Side-chain swaps in an antibody against a TetR family regulator

The target is a bacterial transcriptional regulator of the TetR family.

Target sequence: MPEDSVEHAVGDGLLLLHEDFRNPVLRARGAAWGTVLARALGRPLHADEAEGVRLGCQLARVWQGALVWWAFTREGAPRVALKTALEDWLRTAGY

Starting antibody Fv, numbered sequentially along its heavy (H:) and light (L:) chains: VH: EVKLVESGGGLVQPGGSRKLSCAASGFFFELFMMAWVRQAPGKGPEWVAFIKPVPTNIYYADTVTGRFTISRENAKNTLYLEMSSLRSEDTAMYYCARAYRFSPGGYFIDYWGQGTSVTVSS VL: DVVMTQTPLSLPVSLGDQASISCRSSQSLVDSDGNTDLHWYLQKPGQSPKLLIYKLSNRFSGVPDRFSGSGSGTDFTLKISRVEAEDLGVYFCSQFWDNRQTFGGGTKLEIK

Predicted complex (target, then binder):
Amino acid sequence: MPEDSVEHAVGDGLLLLHEDFRNPVLRARGAAWGTVLARALGRPLHADEAEGVRLGCQLARVWQGALVWWAFTREGAPRVALKTALEDWLRTAGY
Amino acid sequence: EVKLVESGGGLVQPGGSRKLSCAASGFFFELFMMAWVRQAPGKGPEWVAFIKPVPTNIYYADTVTGRFTISRENAKNTLYLEMSSLRSEDTAMYYCARAYRFSPGGYFIDYWGQGTSVTVSS
Amino acid sequence: DVVMTQTPLSLPVSLGDQASISCRSSQSLVDSDGNTDLHWYLQKPGQSPKLLIYKLSNRFSGVPDRFSGSGSGTDFTLKISRVEAEDLGVYFCSQFWDNRQTFGGGTKLEIK
Repeated sequence: MPEDSVEHAVGDGLLLLHEDFRNPVLRARGAAWGTVLARALGRPLHADEAEGVRLGCQLARVWQGALVWWAFTREGAPRVALKTALEDWLRTAGY
Repeated sequence: EVKLVESGGGLVQPGGSRKLSCAASGFFFELFMMAWVRQAPGKGPEWVAFIKPVPTNIYYADTVTGRFTISRENAKNTLYLEMSSLRSEDTAMYYCARAYRFSPGGYFIDYWGQGTSVTVSS
Repeated sequence: DVVMTQTPLSLPVSLGDQASISCRSSQSLVDSDGNTDLHWYLQKPGQSPKLLIYKLSNRFSGVPDRFSGSGSGTDFTLKISRVEAEDLGVYFCSQFWDNRQTFGGGTKLEIK
């Protein structure tokens, strides 16, 4: 029961990502959400909208990558791993 | 709507200390660069200190280095300025300010608070 | 330190006139990307400064198009094409390069 539930949740998550990439409508929705997120994260960082979106995309990718890496390693709390990665990027980018 | 509200000013004797606070709202404070700028009566503004989202990334005007400390508490959306060894020339209106980057080394201030007055006199 | 010098100290005008305010810097304000680190602020009586123009010529949100900034190198000009009563106050130029900011001494715009 618990083993089935965990295995199904992981498998279902992988299947949903696969379908999102293959389905043009779902892929377009994912891209739209990514653009909204990048603009929201980038707006504080830079006065030029285009540069703000570029930096916001970088920050969003760092956040997502840190979450995926935490899911593999399970070291510490996930919010600490995310905060550390975001702060490291900010420092490197001159913020 | 961006709001910056300073507090903690008042009358202080020379050599004294004062801690200013700035309550920020209406924006993602933790990702914005912030500054303190002061304006003595009848004079133009004078930049005092600059702090970035990484709170150890800090810069001071030469006139206040070693005497003033800027800090931020991102969880409370609050900017601080601790002032010590105050002199009569520190008498000014102190403004909390939000800064914006437009290039790798270039910035400007887009919003100012209403200010809090600090008077240093015997 | 970058010194910013404004002229004139006071500028009396009639409503509807064009006004020009000059600012000079002690060094070039053009960065390696070609951006110019020159900004203009207006401080109305009893108020804190407010941003008018950033990066030489870009009007901040809500600033009327009668305000324009120009210049090159070390010499800069703020123009108001048709002065209105609400434009009264003190104008400051500023630079904020390399994490350190300086301001001009101000130009008071007065209505005759």

Every structure and outcome here is a computer prediction, not a laboratory measurement.

The first variant carries H:F32S, and its predicted effect on binding, judged against the starting design, is an improvement. In CDR-H1, H:Phe32 rests against target Pro44, which the serine only grazes. H:Leu31 gains contact with target Leu90, while H:Tyr100 loses target His46 and Ala47. Removing the ring may let the loop settle closer to the target's leucines. This variant becomes the reference, the best design so far, on which further swaps are made.

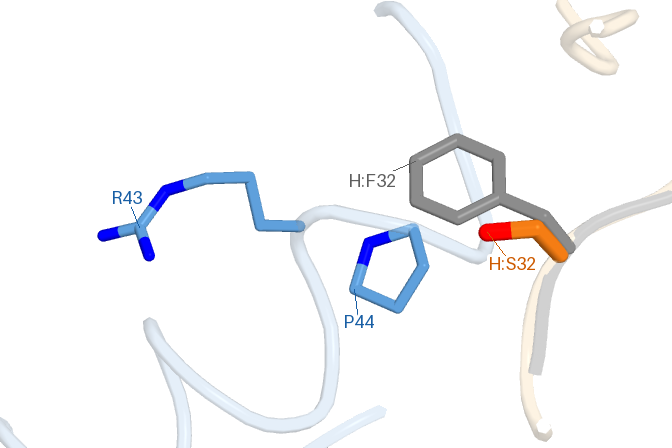
H:F32S beside target Arg43 and Pro44, with the old side chain gray, the new one orange and target residues blue. Throughout, dashed lines are the polar contacts of just the one model drawn; the text follows the consensus of the predictions, so the two can differ.

The H:L31V variant is predicted to bind less tightly than the reference. H:Leu31 nestles among target Leu41, Pro44, Leu59 and Leu90. Valine keeps Pro44 and Leu90 but trades the others for Leu45 and Leu86. Elsewhere, H:Tyr100 gains packing against target Arg43, and H:Lys52 loses its hydrogen bond to the target Gly94 backbone. Leucine's longer reach probably suits this hydrophobic patch, and it stays.

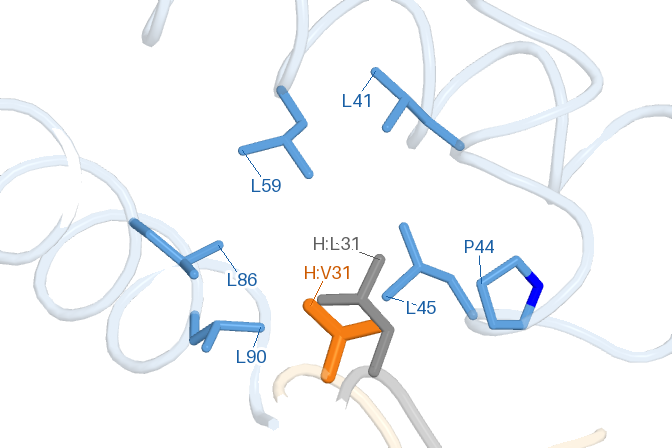
H:L31V among target Leu41, Pro44, Leu45, Leu59, Leu86 and Leu90.

Where H:K52F + H:R101M + H:S103T is introduced, predicted affinity falls steeply, and the antibody cannot be placed reliably on the target. In the reference, H:Lys52 of CDR-H2 hydrogen-bonds to the target Gly94 backbone, and H:Arg101 of CDR-H3 to target Tyr95 and the Ala93 backbone. H:Ser103 is peripheral. Phenylalanine and methionine cannot supply those side-chain bonds, a plausible cause, though no swap can be blamed individually.

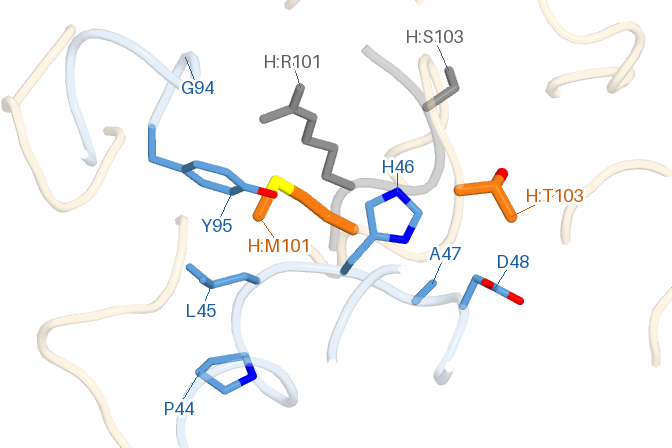
H:R101M and H:S103T laid onto the earlier design's pose, near target His46, Ala47, Gly94 and Tyr95.

In the H:P53S variant, modelled recognition of the target is poorer. H:Pro53 in CDR-H2 lies against target Tyr95. Serine keeps that contact, adds target Leu90 and forms a backbone hydrogen bond with Tyr95, so the contacts do not explain the decline. Proline's rigidity may help shape the loop, and it is retained.

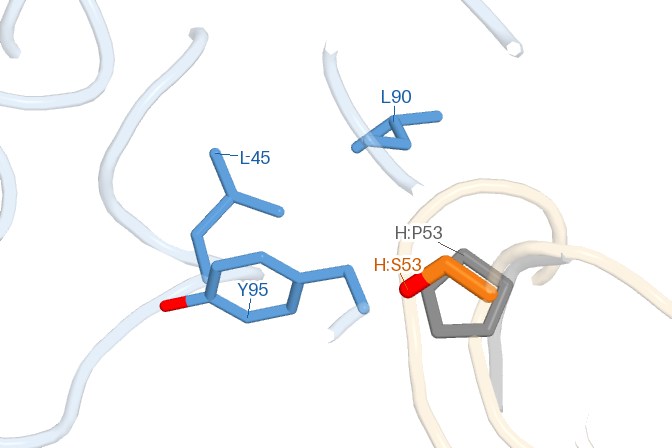
H:P53S with target Leu45, Leu90 and Tyr95.

For this antibody, H:P53W + H:N57V + H:R101H is predicted to hinder binding severely, leaving no trustworthy bound arrangement. H:Pro53 and H:Arg101 both engage target Tyr95 in the reference, while H:Asn57 only brushes it and Gly94. Tryptophan could crowd this spot and histidine lacks arginine's reach, but their effects cannot be separated.

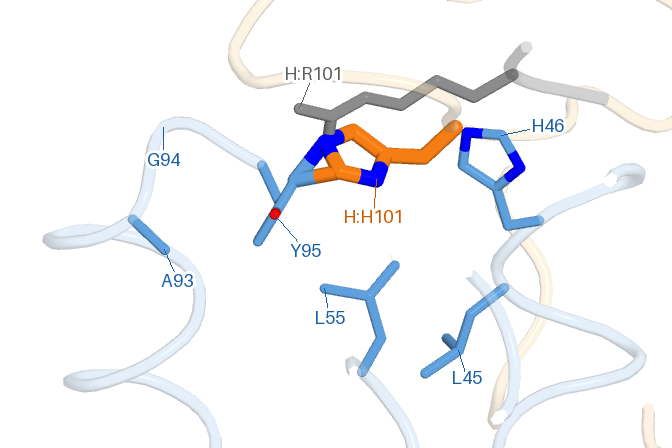
H:R101H near target His46, Ala93, Gly94 and Tyr95.

With H:S103R present, the antibody's hold on the target is expected to loosen. At this CDR-H3 position, serine and arginine alike make only glancing contact with target His46, so the contacts offer no explanation. A long, charged side chain may be a burden where it finds no partner. Serine remains.

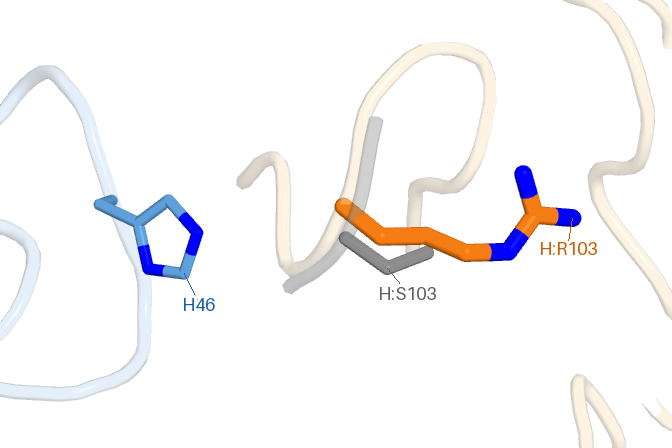
H:S103R beside target His46.

The computed effect of H:F28Y + H:S32P + H:F102W on binding is a large reduction, with no dependable model of the complex. In the reference, H:Phe28 leans on target Ala40 and Pro44, H:Ser32 skims Pro44, and H:Phe102 skims target His46 and Ala47. Proline might distort CDR-H1, or the enlarged rings might fit badly, but the cause is unresolved.

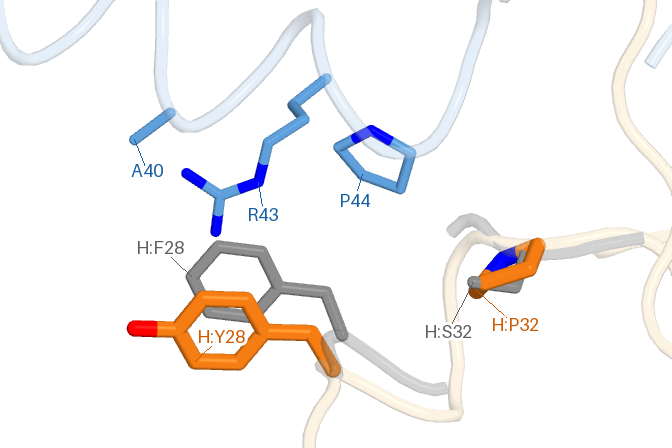
H:F28Y and H:S32P near target Ala40, Arg43 and Pro44.

The H:V54L + H:R101H + H:F108L variant is predicted to bind far less tightly than the reference. Like valine, H:Leu54 touches target Leu90 and Arg91 and bonds to the Tyr95 backbone, but it swaps packing against Tyr95 for Glu87. H:His101 keeps the backbone bond with target Ala47 and meets His46, yet loses arginine's bonds to Ala93 and Tyr95. H:Leu108 gives up phenylalanine's contact with Ala47, which H:Tyr100 now touches. H:Leu31 also loses target Leu90, and H:Lys52 its bond to Gly94. The grip around Tyr95 seems to weaken, though the swaps may share responsibility.

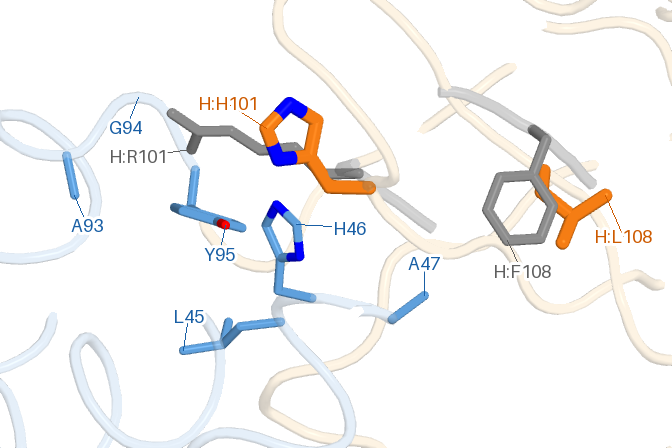
H:R101H and H:F108L with target His46, Ala47, Ala93 and Tyr95.

Where H:S103A is made, predicted affinity is preserved. Alanine, like serine, scarcely reaches target His46, suggesting that the hydroxyl contributes little. Given the arginine result, small size may matter more here than polarity. The reference keeps serine.

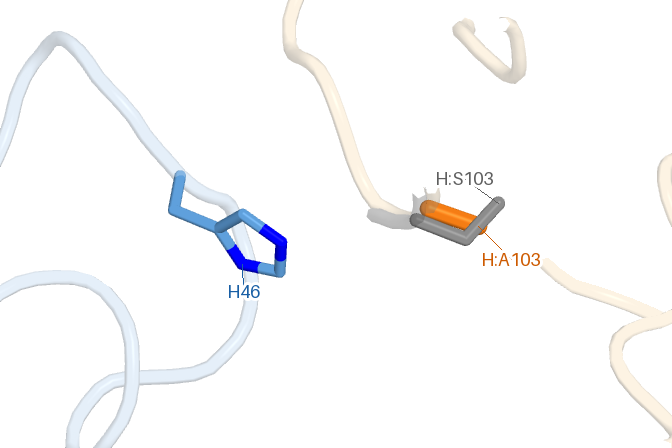
H:S103A beside target His46.

In the H:Y107E variant, computed recognition is poorer. H:Tyr107 in CDR-H3 lightly touches target Gly94, and glutamate makes no lasting target contact. H:Arg101 gains a hydrogen bond to the Gly94 backbone and H:Tyr100 gains packing against target Arg43, so the contacts explain little. The ring may support the loop, or the negative charge may be unwelcome. Tyrosine stays.

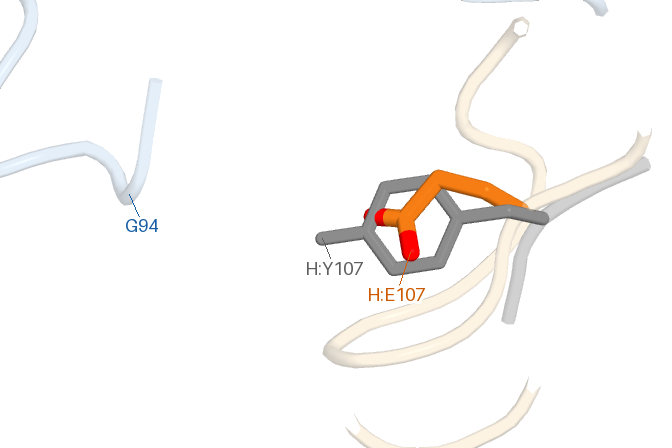
H:Y107E near target Gly94.

For this antibody, H:Y100Q is predicted to help binding. H:Tyr100 in CDR-H3 hydrogen-bonds to the target Arg43 backbone and sits against Pro44. Glutamine preserves the bond and lies against target Ala47 instead. A slimmer, flexible donor perhaps fits this edge of the site more easily than a ring. The new reference carries H:F32S + H:Y100Q.

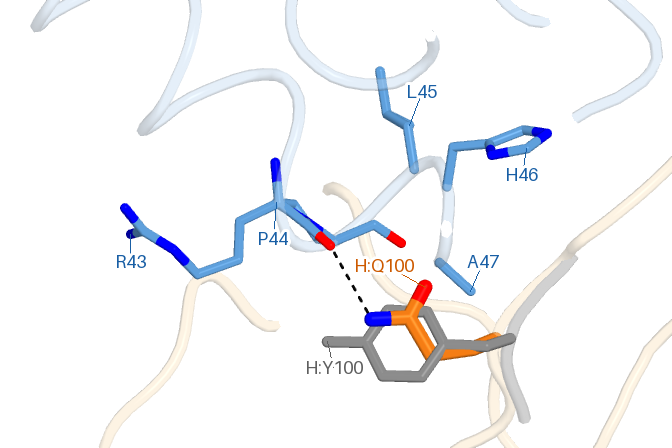
H:Y100Q along target Arg43, Pro44, Leu45, His46 and Ala47.

With H:F28V present, the antibody's modelled hold on the target is about the same. H:Phe28 contacts target Ala40, whereas valine merely grazes Pro44. The ring's contact therefore seems to be worth little. The reference is unchanged.

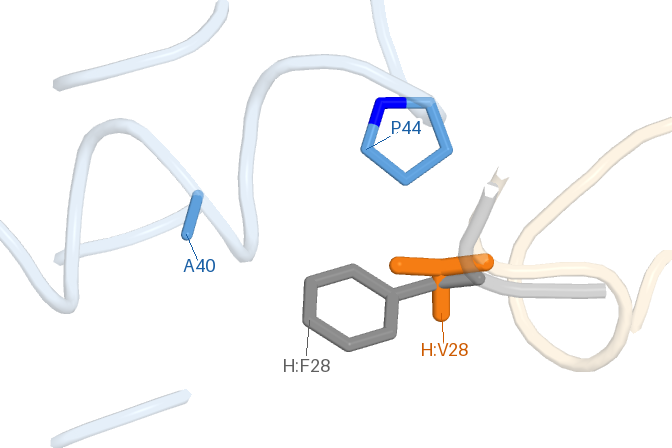
H:F28V with target Ala40 and Pro44.

The predicted effect of H:R101S on binding is a reduction. Serine keeps the backbone hydrogen bond with target Ala47 but loses arginine's bonds to Ala93 and Tyr95, along with its packing against Tyr95. This swap isolates position 101 and suggests that the long, hydrogen-bonding side chain matters, consistent with the earlier combinations that removed it. Arginine is kept.

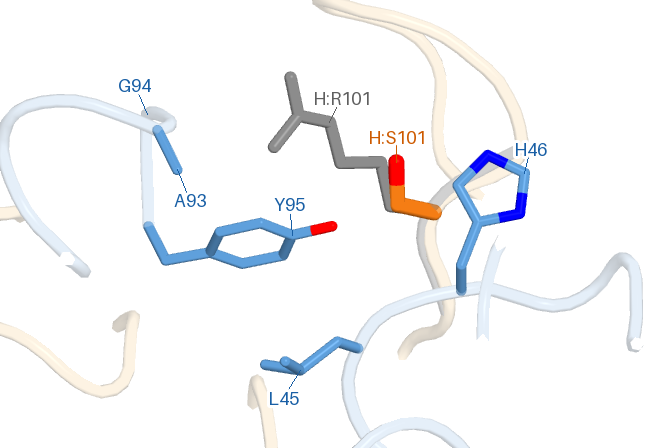
H:R101S near target His46, Ala93, Gly94 and Tyr95.

The H:N57Y + H:Q100Y + H:S103L variant is predicted to bind much less tightly, and its position on the target is uncertain. It undoes the favorable glutamine swap beside target Arg43 and Ala47, and enlarges the marginal H:Asn57, near target Gly94 and Tyr95, and H:Ser103, near His46. Earlier designs dock with H:Tyr100, so that reversal alone is unlikely to explain the result. The added bulk may contribute.

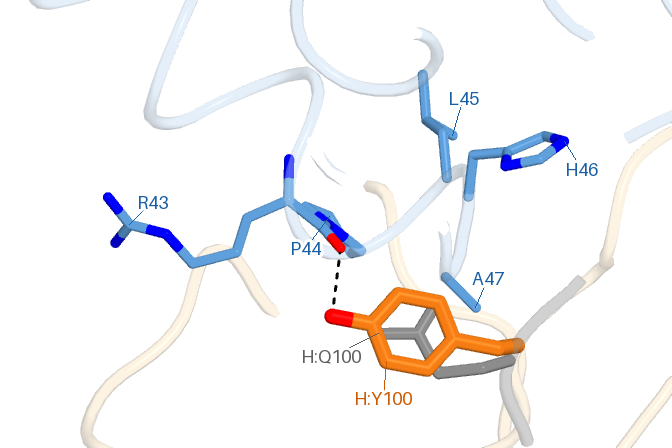
H:Q100Y with target Arg43, Pro44, His46 and Ala47.

Where H:F28L + H:E30F + H:V54N is introduced, predicted affinity climbs. Position 28 moves from target Ala40 to Leu41. H:Glu30 has no stable target contact, but phenylalanine there reaches target Trp63 and Leu86. H:Asn54 keeps the backbone bond with target Tyr95 while shedding valine's packing against Leu90, Arg91 and Tyr95. H:Leu31 and H:Met33 both gain target Leu45, although H:Leu31 loses Leu90. Wider hydrophobic coverage by CDR-H1 is a plausible explanation, but no variant tests these swaps singly. All three are carried forward.

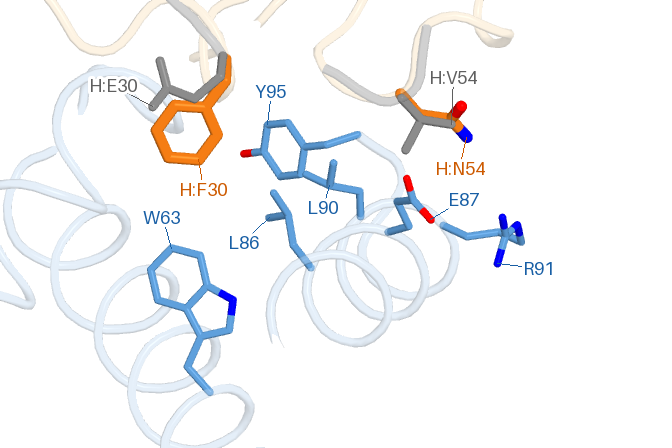
H:V54N and H:E30F with target Trp63, Leu86, Leu90, Arg91 and Tyr95.

This last reference is the best design overall, combining H:F28L + H:E30F + H:F32S + H:V54N + H:Y100Q. It is predicted to bind far better than the start, through a confidently modelled interface formed by the heavy chain.

Final sequence: VH: EVKLVESGGGLVQPGGSRKLSCAASGFLFFLSMMAWVRQAPGKGPEWVAFIKPNPTNIYYADTVTGRFTISRENAKNTLYLEMSSLRSEDTAMYYCARAQRFSPGGYFIDYWGQGTSVTVSS VL: DVVMTQTPLSLPVSLGDQASISCRSSQSLVDSDGNTDLHWYLQKPGQSPKLLIYKLSNRFSGVPDRFSGSGSGTDFTLKISRVEAEDLGVYFCSQFWDNRQTFGGGTKLEIK

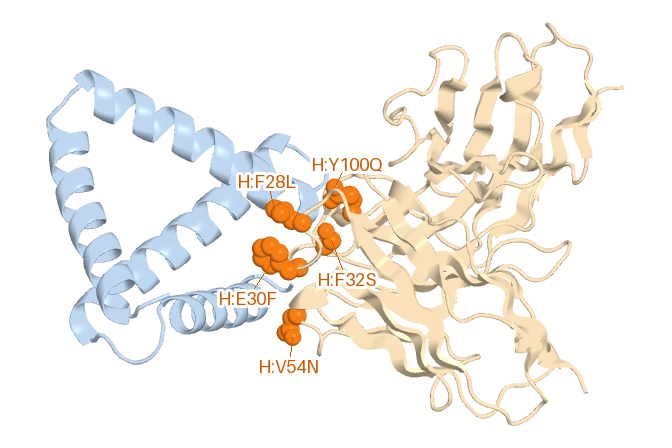
The final complex, with the target pale blue, the antibody pale orange and side chains that differ from the start as orange spheres.

The predictions favor hydrophobic side chains from CDR-H1 over the target's helical patch. H:Leu31 covers target Leu41, Pro44, Leu45 and Leu59, and is preferred to valine. H:Leu28 meets Leu41, H:Phe30 meets Trp63 and Leu86, and H:Met33 spans Leu45 and Tyr95, though their separate contributions are untested. At position 32, small serine is favored over phenylalanine.

Around target Tyr95, the predictions favor proline at heavy-chain position 53 and arginine at 101, supported by packing from H:Lys52 and a backbone bond from position 54. Along the stretch from target Arg43 to Ala47, they favor a slim hydrogen-bond donor such as H:Gln100, with H:Arg101 bonding to the Ala47 backbone and H:Phe108 resting against that residue. They argue against shortening H:Arg101, replacing H:Tyr107 with glutamate, or putting a large side chain at position 103, where serine or alanine suffices.